Mutating an antibody against a DUF4286 protein

The target is a DUF4286 domain-containing protein from Pseudomonadota: MTEDRPWLHIVRVDVAPEVEAEFNRWYEEEHIPDLLGCPGWLSARRFVSDDGGPRYAAVYEIAGPWVYDTPEFAAVKGFRHLTPHIRNFQRQVLAPTGR

The starting binder is an antibody Fv, with its heavy chain (HC) and light chain (LC) each numbered sequentially: VH: EVQLVESGGGLVQPGGSLRLSCAASGFTLSRFDMNWVRQAPGKGLEWVGEIYRSRKYTTTHYAESVKGRFTISRDDSKNSLYLQMNSLKTEDTAVYYCARLDSDFGFSTSSEFSDEPWGQGTTVTVSS VL: DIVMTQTPLSLSVTPGQPASISCKSSQSVSLSPEDIFLNWVLQKPGQSPQRLIYEGSKRASGVPDRFSGSGSGTDFTLKISRVEAEDVGVYYCMQYFAFPTFGQGTKLEIK

Structure prediction before any mutation:
């Protein structure tokens, strides 16, 4: 338990201005709760940036790379109908450094 | 075994109504987004609409060709999906499939969990 | 809606020969080089559709390795390295970047 450090799942995006309010509401009220209901998805925090990179970040702690191979996760459908309004999408999966 | 079985197709006159059913077995239907897809005789596949998995609010979306006339619903106690079709037109003549379309964006590594089960289809004929 | 255009619409192939089907989308169906929202679906005669390729290039479970998908952005290709009799049917590309849309289909027949 103390040797099992979480991994990070990080998403960065810009979103088209005309759907930004809907995107933020959906992300907080639907998307994050859906992911946190999946096995091994431990926590989620959202951030906003003004430094010229993609404006939004979502940072999740996950138990390991196996979390992507569950039926619960397979049922979570990314950005759904908002996908065409997403710009500069980036994702990263980061392993703990050895603790 | 994962299965989807459509029923309720038949012959109906233009302007009429029909309700299609899709019974799911082998998985809990309300945990997945579900879709209706149709295929007119001799033609290709056309998406009809979707219902999101069970959430705080019921969310549905429809193709423009059926918006305002078709309604998708779900009954969790029967593990079943429905398509209510009103104001039917001859161009609605098709085989109707319910399907669990996989729309993940590349994170899932197991094709088993990203399968696209389709039913066998049920035929709707709209003719005078 | 995103329009998916397939070519050719019909293909007649001698068994053992290769086949290639093109699919073009009216706009990008990718969020990144790794996030491609394009499937290939096969409908064999008298059967329901079944997924063949997902995410542009990944084979669905049970699909032989003679099937391969490639492409990015708006241009995608399905290749069958050696066509067999069981491969007859109609091949559809499908995008799910937005509300799903399908190409017109490519009917593959054996000569």
């Amino acid at each position: 338990m103390t040797e099992d450090r979480p991994w990070l799942h990080i998403v960065r995006v810009d979103v088209a201005p005309e759907v930004e309010a809907e995107f933020n509401r959906w992300y907080e009220e639907e998307h994050i709760p859906d992911l946190l209901g999946c096995p091994g998805w431990l926590s989620a925090r959202r951030f906003v940036s003004d430094d010229g990179g993609p404006r939004y970040a979502a940072v999740y702690e996950i138990a390991g790379p196996w979390v992507y191979d569950t039926p619960e996760f397979a049922a979570v459908k990314g950005f759904r109908h908002l996908t065409p309004h997403i710009r500069n999408f980036q994702r990263q999966v980061l392993a703990p450094t050895g603790r | 075994e994962v299965q989807l079985v459509e029923s309720g197709g038949g012959l109906v006159q233009p302007g009429g109504s029909l309700r299609l059913s899709c019974a799911a077995s082998g998985f809990t239907l309300s945990r997945f987004d579900m879709n209706w897809v149709r295929q007119a005789p001799g033609k290709g596949l056309e998406w009809v609409g979707e219902i999101y998995r069970s959430r705080k609010y019921t969310t549905t979306h429809y193709a423009e060709s059926v918006k305002g006339r078709f309604t998708i619903s779900r009954d969790d106690s029967k593990n079943s999906l429905y398509l209510q079709m009103n104001s039917l037109k001859t161009e609605d003549t098709a085989v109707y499939y319910c399907a669990r379309l996989d729309s993940d964006f590349g994170f899932s590594t197991s094709s088993e969990f990203s399968d696209e089960p389709w039913g066998q289809g049920t035929t709707v004929t709209v003719s005078s | 809606d995103i329009v998916m255009t397939q070519t050719p619409l019909s293909l007649s192939v001698t068994p053992g020969q290769p086949a290639s089907i093109s699919c073009k989308s009216s706009q990008s169906v990718s969020l990144s080089p790794e996030d491609i929202f394009l499937n290939w679906v096969l409908q064999k005669p008298g059967q329901s559709p079944q997924r063949l390729i997902y995410e542009g290039s990944k084979r669905a479970s049970g699909v032989p390795d003679r099937f391969s998908g490639s492409g990015s952005g708006t241009d995608f290709t399905l290749k069958i390295s050696r066509v067999e009799a069981e491969d007859v049917g109609v091949y559809y590309c499908m995008q799910y970047f937005a509300f799903p849309t399908f190409g017109q289909g490519t009917k593959l027949e054996i000569k």

Every structure and every effect on binding described here comes from a prediction model rather than a laboratory test.

Round 1. Does the HC T109→H/LC A98→L variant hold on to the target more tightly?

Prediction: Seemingly not; its grip loosens sharply. In the starting design, HC T109 hydrogen-bonds to target D69, partly through its backbone, while LC A98 grazes target P84. The variant cannot be placed reliably on the target. Either larger side chain could be crowding the interface, and the starting design remains the incumbent.

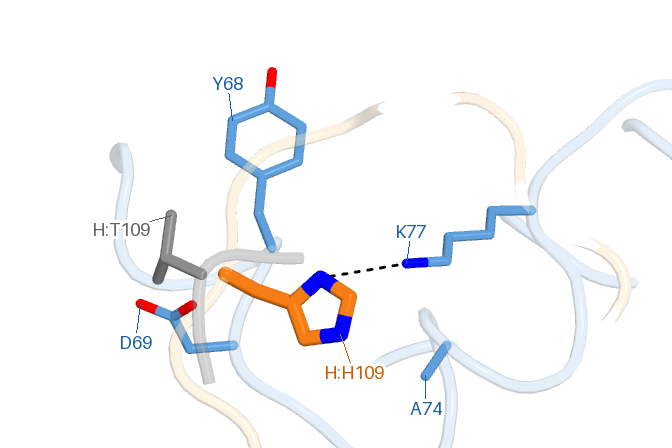
HC T109→H near target Y68, D69, A74 and K77, with the old side chain in gray, the new one in orange and target residues in blue. Here and below, any dashes link polar atoms that lie close in one sampled model; some don't hold up in repeat predictions, and the text doesn't count them.

Round 2. True or false: HC D33→F strengthens binding to the target.

Prediction: False; binding gets much weaker. HC D33, in CDR-H1, forms a salt bridge with target R80. Phenylalanine is bulkier and has no negative charge to offer the arginine, which may be why no dependable complex emerges.

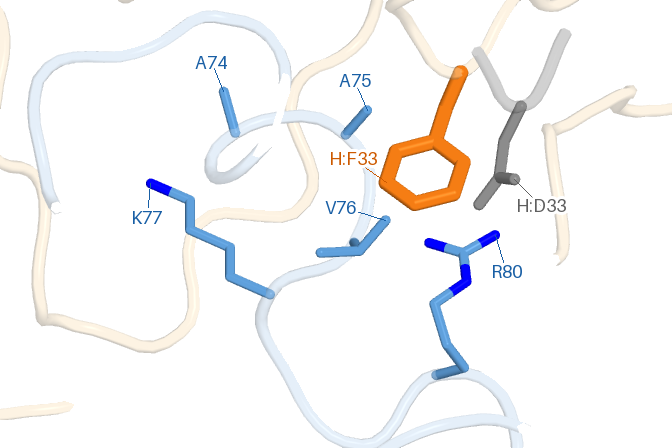
HC D33→F with target A74, A75, V76, K77 and R80.

Round 3. Verdict on LC L31→S?

Prediction: Strongly detrimental. LC L31, in CDR-L1, nestles against target F79, T83, I86 and F89, a largely hydrophobic patch. Small, polar serine probably cannot cover that surface as leucine does. The variant's position on the target is uncertain, and the leucine stays.

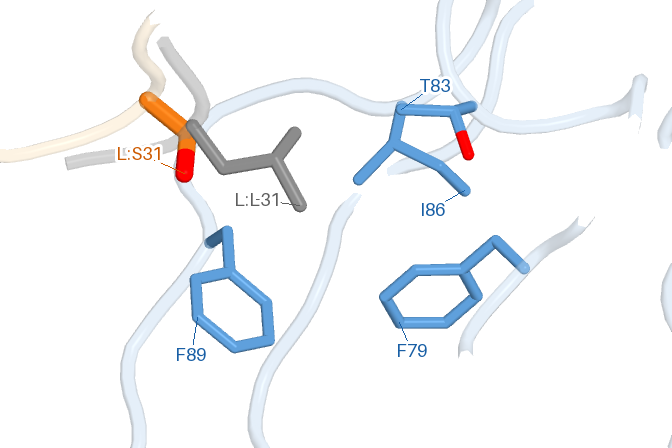
LC L31→S, overlaid on the earlier design's pose, with target F79, T83, I86 and F89.

Round 4. Is binding to the target diminished in the LC A98→G variant?

Prediction: No; it is enhanced, and this becomes the incumbent. Alanine and glycine at this CDR-L3 position both just brush target P84. Elsewhere, HC F32, R53 and F113 stop packing against target A75, D34 and D69, respectively, so the contacts do not explain the gain. Glycine may let the loop settle more comfortably.

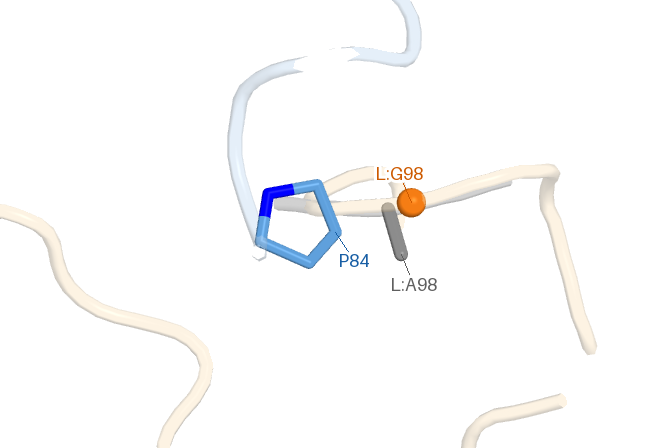
LC A98→G beside target P84.

Round 5. What happens to binding in the HC F105→I variant?

Prediction: It likely stays put. HC F105, in CDR-H3, lies against target G78, F79 and F89, whereas isoleucine makes no lasting contact. The ring seems to contribute less than its contacts suggest. With nothing gained, the incumbent stands.

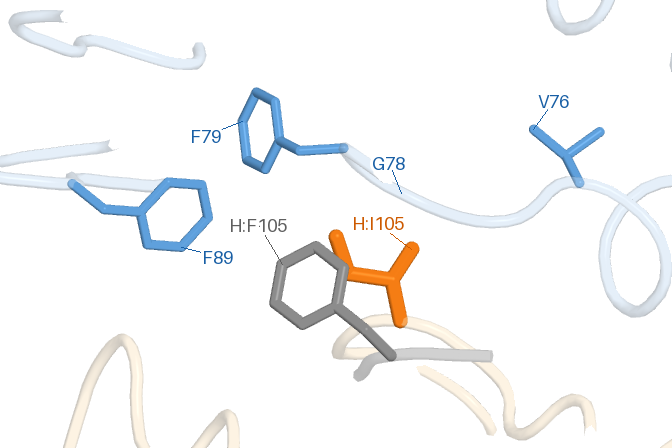
HC F105→I with target V76, G78, F79 and F89.

Round 6. What happens to binding of the target when the binder carries HC S108→W/LC G98→V?

Prediction: Binding probably deteriorates badly. HC S108, in CDR-H3, only skims target Y68 and F73, as LC G98 does target P84. With both enlarged, the model finds no convincing arrangement, and the pair is dropped. Together with round 1, this hints that LC position 98 has little room, though a second mutation clouds both results.

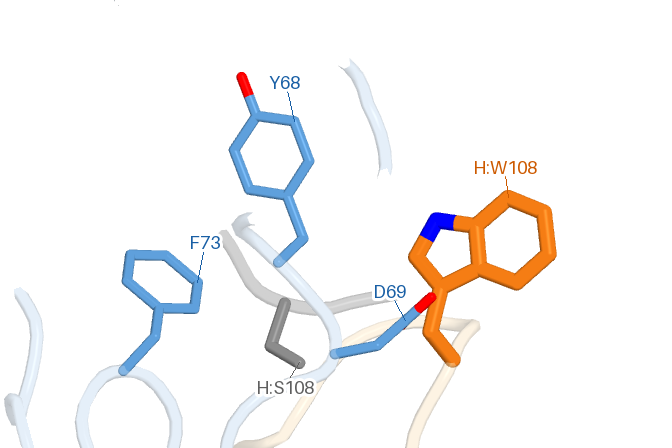
HC S108→W, overlaid on the earlier design's pose, with target Y68, D69 and F73.

Round 7. Does the HC S108→K variant hold on to the target more tightly?

Prediction: Seemingly not; its grip stays similar. Lysine trades serine's glancing contact with target Y68 and F73 for packing against target A74. A long, flexible side chain apparently fits here without adding much, so serine is kept.

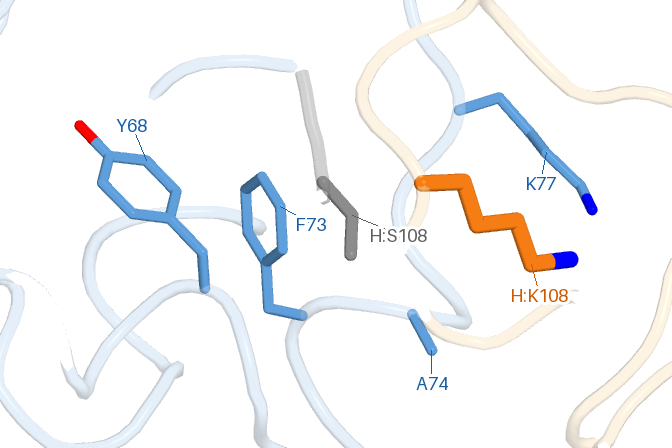
HC S108→K with target Y68, F73, A74 and K77.

Round 8. True or false: HC Y52→M/HC S108→T strengthens binding to the target.

Prediction: False; binding gets weaker. HC Y52, in CDR-H2, rests against target R80, and so does the methionine. The threonine still grazes target Y68 but no longer F73. Elsewhere, HC F32 regains target A75, while HC E50 and R55 form salt bridges with target R80 and E30, respectively.

These contacts leave the decline unexplained. A flat aromatic ring may suit the arginine better than a flexible chain does, but neither mutation is tried alone. The incumbent stays.

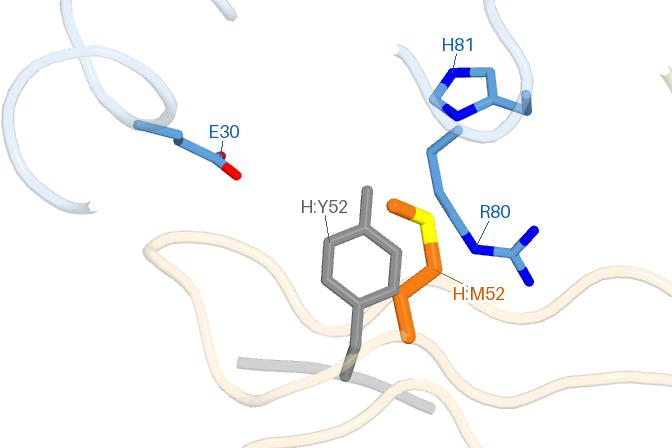
HC Y52→M with target E30, R80 and H81.

Round 9. Verdict on HC S54→H/LC F97→S?

Prediction: Detrimental, by a wide margin. HC S54, in CDR-H2, lightly touches target E30 and D34, while LC F97, in CDR-L3, presses against target T83 and P84. The variant has no trustworthy placement and is discarded. Lost hydrophobic packing, added bulk at HC position 54, or both could be responsible.

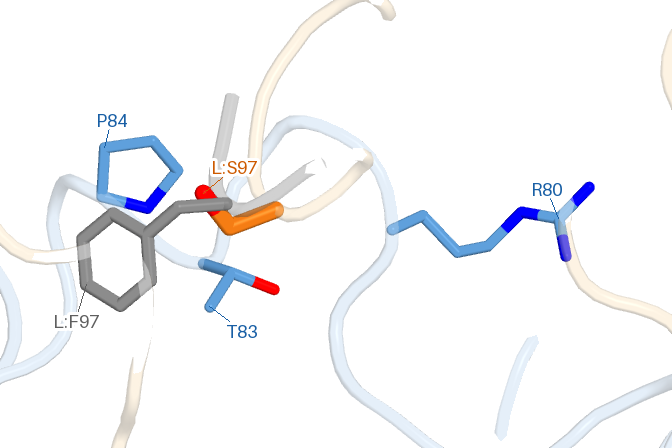
LC F97→S with target R80, T83 and P84.

Round 10. Is binding to the target diminished in the HC D33→Y variant?

Prediction: Yes, greatly diminished. In the incumbent, HC D33 leans on target K77 and pairs its charge with target R80. Tyrosine packs against that arginine but cannot form the salt bridge, and HC F107 loses touch with target F73.

New contacts do not compensate: HC R55 hydrogen-bonds to the backbone of target P33, and target K77 gains a salt bridge from HC D104 and packing from HC F105. Both aromatic replacements for HC D33 fare poorly, suggesting that its charge, its small size or both matter. The aspartate stays.

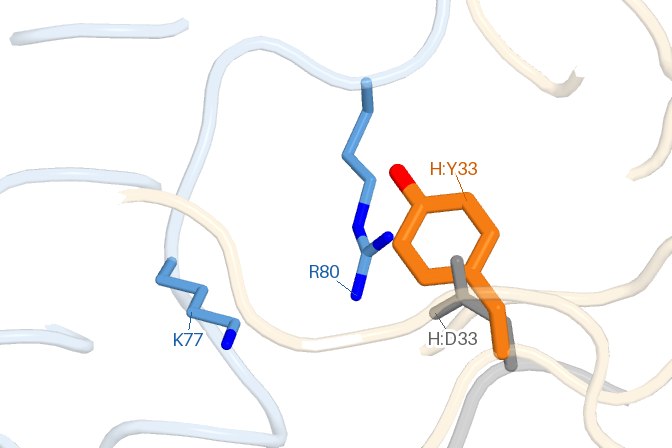
HC D33→Y with target K77 and R80.

Round 11. What happens to binding in the HC F107→V variant?

Prediction: It likely goes down. HC F107, in CDR-H3, packs against target F73 and R91, and the shorter valine keeps no consistent contact. The binder shifts: HC D33 loses its packing with target K77 and LC F37 with target T83, while HC R53 gains a hydrogen bond to the backbone of target A75. The ring appears to help seat the binder, and it is retained.

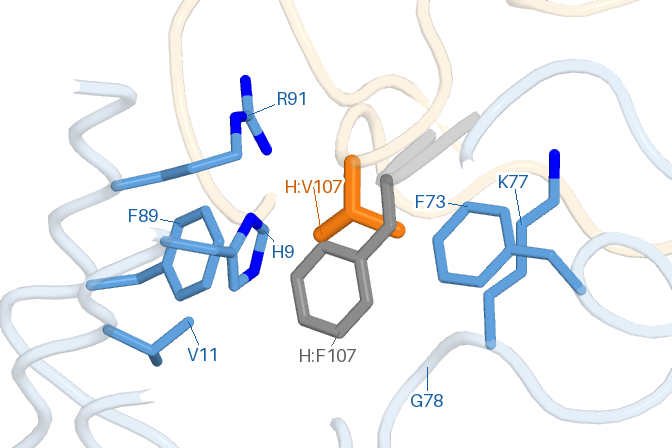
HC F107→V among target residues including H9, F73, F89 and R91.

Round 12. What happens to binding of the target when the binder carries HC S54→Y/LC F97→L?

Prediction: Binding probably deteriorates severely. Tyrosine puts a large ring where serine only brushes target E30 and D34. Leucine stays hydrophobic but gives up the ring that covers target T83 and P84. As in round 9, the model cannot settle on a complex and the two effects cannot be separated. Neither mutation is kept.

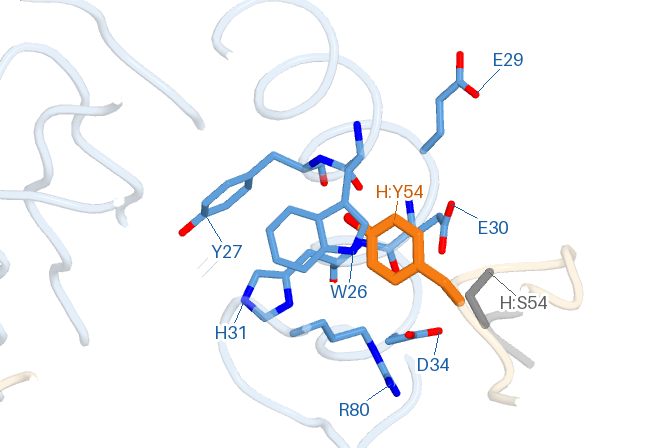
HC S54→Y, overlaid on the earlier design's pose, with target residues including E29, E30, D34 and R80.

Round 13. Does the HC Y57→Q/HC D102→L variant hold on to the target more tightly?

Prediction: Seemingly not; its grip stays similar. HC Y57, in CDR-H2, hydrogen-bonds to target E29 and packs against target E30; glutamine does both with E30. In CDR-H3, the salt bridge from HC D102 to target K77 gives way to a hydrogen bond from the leucine backbone. HC K56 gains a salt bridge with target E29, so gains and losses may cancel. The incumbent holds.

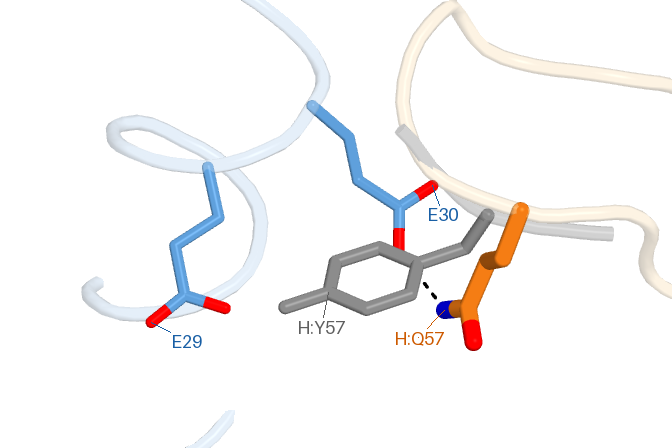
HC Y57→Q with target E29 and E30.

Round 14. True or false: HC D102→Q/HC S108→V strengthens binding to the target.

Prediction: False; binding is essentially unchanged. Glutamine exchanges the salt bridge with target K77 for a hydrogen bond to the backbone of target A74. Valine skims target Y68 and D69 instead of Y68 and F73, and HC F107 loses its packing with target F73. The HC D102 salt bridge again looks replaceable, but the incumbent remains.

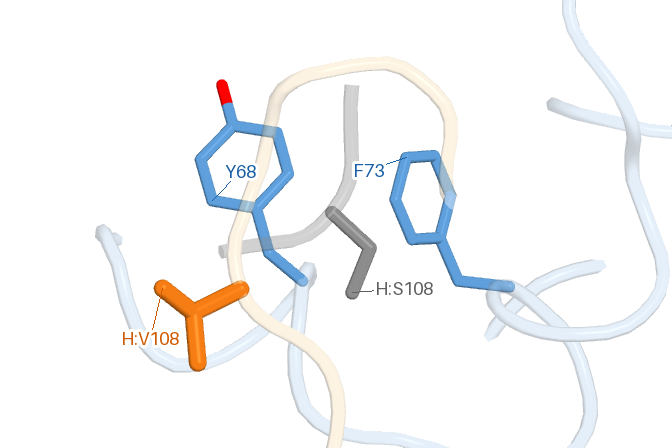
HC S108→V with target Y68 and F73.

Round 15. Verdict on HC Y52→S/HC Y57→W?

Prediction: Detrimental. Serine hardly reaches target R80, where tyrosine packs. Tryptophan loses the hydrogen bond to target E29 and only grazes E30. HC R53 gains packing and a hydrogen bond with target A75, but HC D33 slips off target K77, and HC R55 comes close to the like-charged target R80. Thinner packing and repulsion plausibly both contribute, and the pair is dropped.

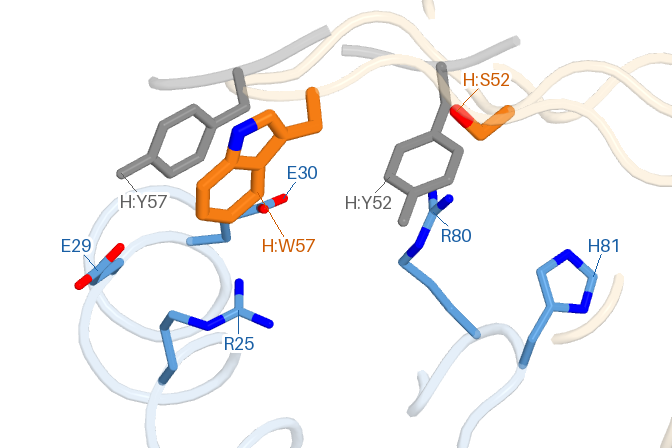
HC Y52→S/HC Y57→W with target R25, E29, E30, R80 and H81.

Round 16. Is binding to the target diminished in the HC Y57→K/HC D104→N variant?

Prediction: No; it is enhanced, and this becomes the incumbent. Lysine gives up tyrosine's hydrogen bond to target E29 but still packs against target E30 and adds a salt bridge to it. HC D104, in CDR-H3, only brushes target A74, V76, K77 and G78, and asparagine makes no stable contact. A positive charge facing the acidic helix is an appealing explanation, although either mutation could contribute.

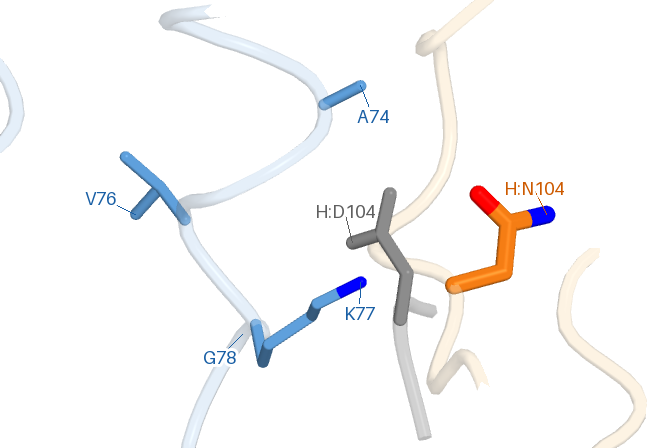
HC D104→N with target A74, V76, K77 and G78.

The best design overall carries HC Y57→K/HC D104→N/LC A98→G. It is predicted to bind far better than the start, with moderate confidence in its modelled interface. Its sequence is: VH: EVQLVESGGGLVQPGGSLRLSCAASGFTLSRFDMNWVRQAPGKGLEWVGEIYRSRKKTTTHYAESVKGRFTISRDDSKNSLYLQMNSLKTEDTAVYYCARLDSNFGFSTSSEFSDEPWGQGTTVTVSS VL: DIVMTQTPLSLSVTPGQPASISCKSSQSVSLSPEDIFLNWVLQKPGQSPQRLIYEGSKRASGVPDRFSGSGSGTDFTLKISRVEAEDVGVYYCMQYFGFPTFGQGTKLEIK

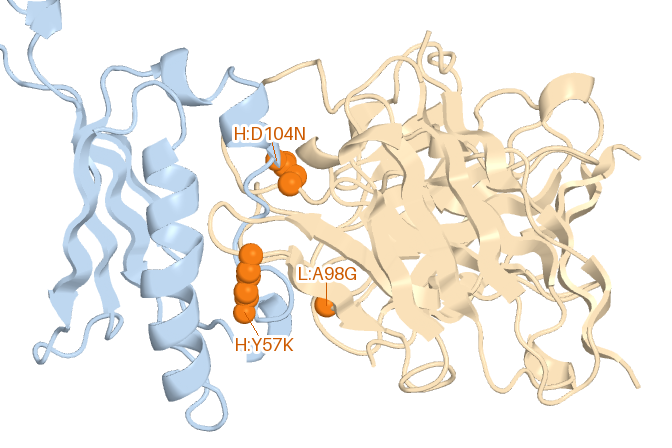
The whole final complex, with the target in pale blue, the binder in pale orange and side chains that differ from the start as orange spheres.

So what does this target want from a binder? The predictions most clearly favor a small acidic residue at HC 33 facing target R80, a hydrophobic leucine at LC 31 against target F79, T83, I86 and F89, and an aromatic ring at HC 107, which ends up against target H9, Y68 and R91. They also favor glycine at LC 98, beside target P84.

More tentatively, because the evidence comes from paired mutations, they favor tyrosine at HC 52 against target R80, phenylalanine at LC 97 against target T83 and P84, and lysine at HC 57 facing target E30, accompanied by asparagine at HC 104. HC 102, 105 and 108 appear to tolerate some substitutions without a predicted gain.

The predictions argue against aromatic rings at HC 33, serine at LC 31 and valine at HC 107. Less certainly, they also advise against adding bulk at HC 54 or LC 98, where a faint contact need not mean there is room to grow.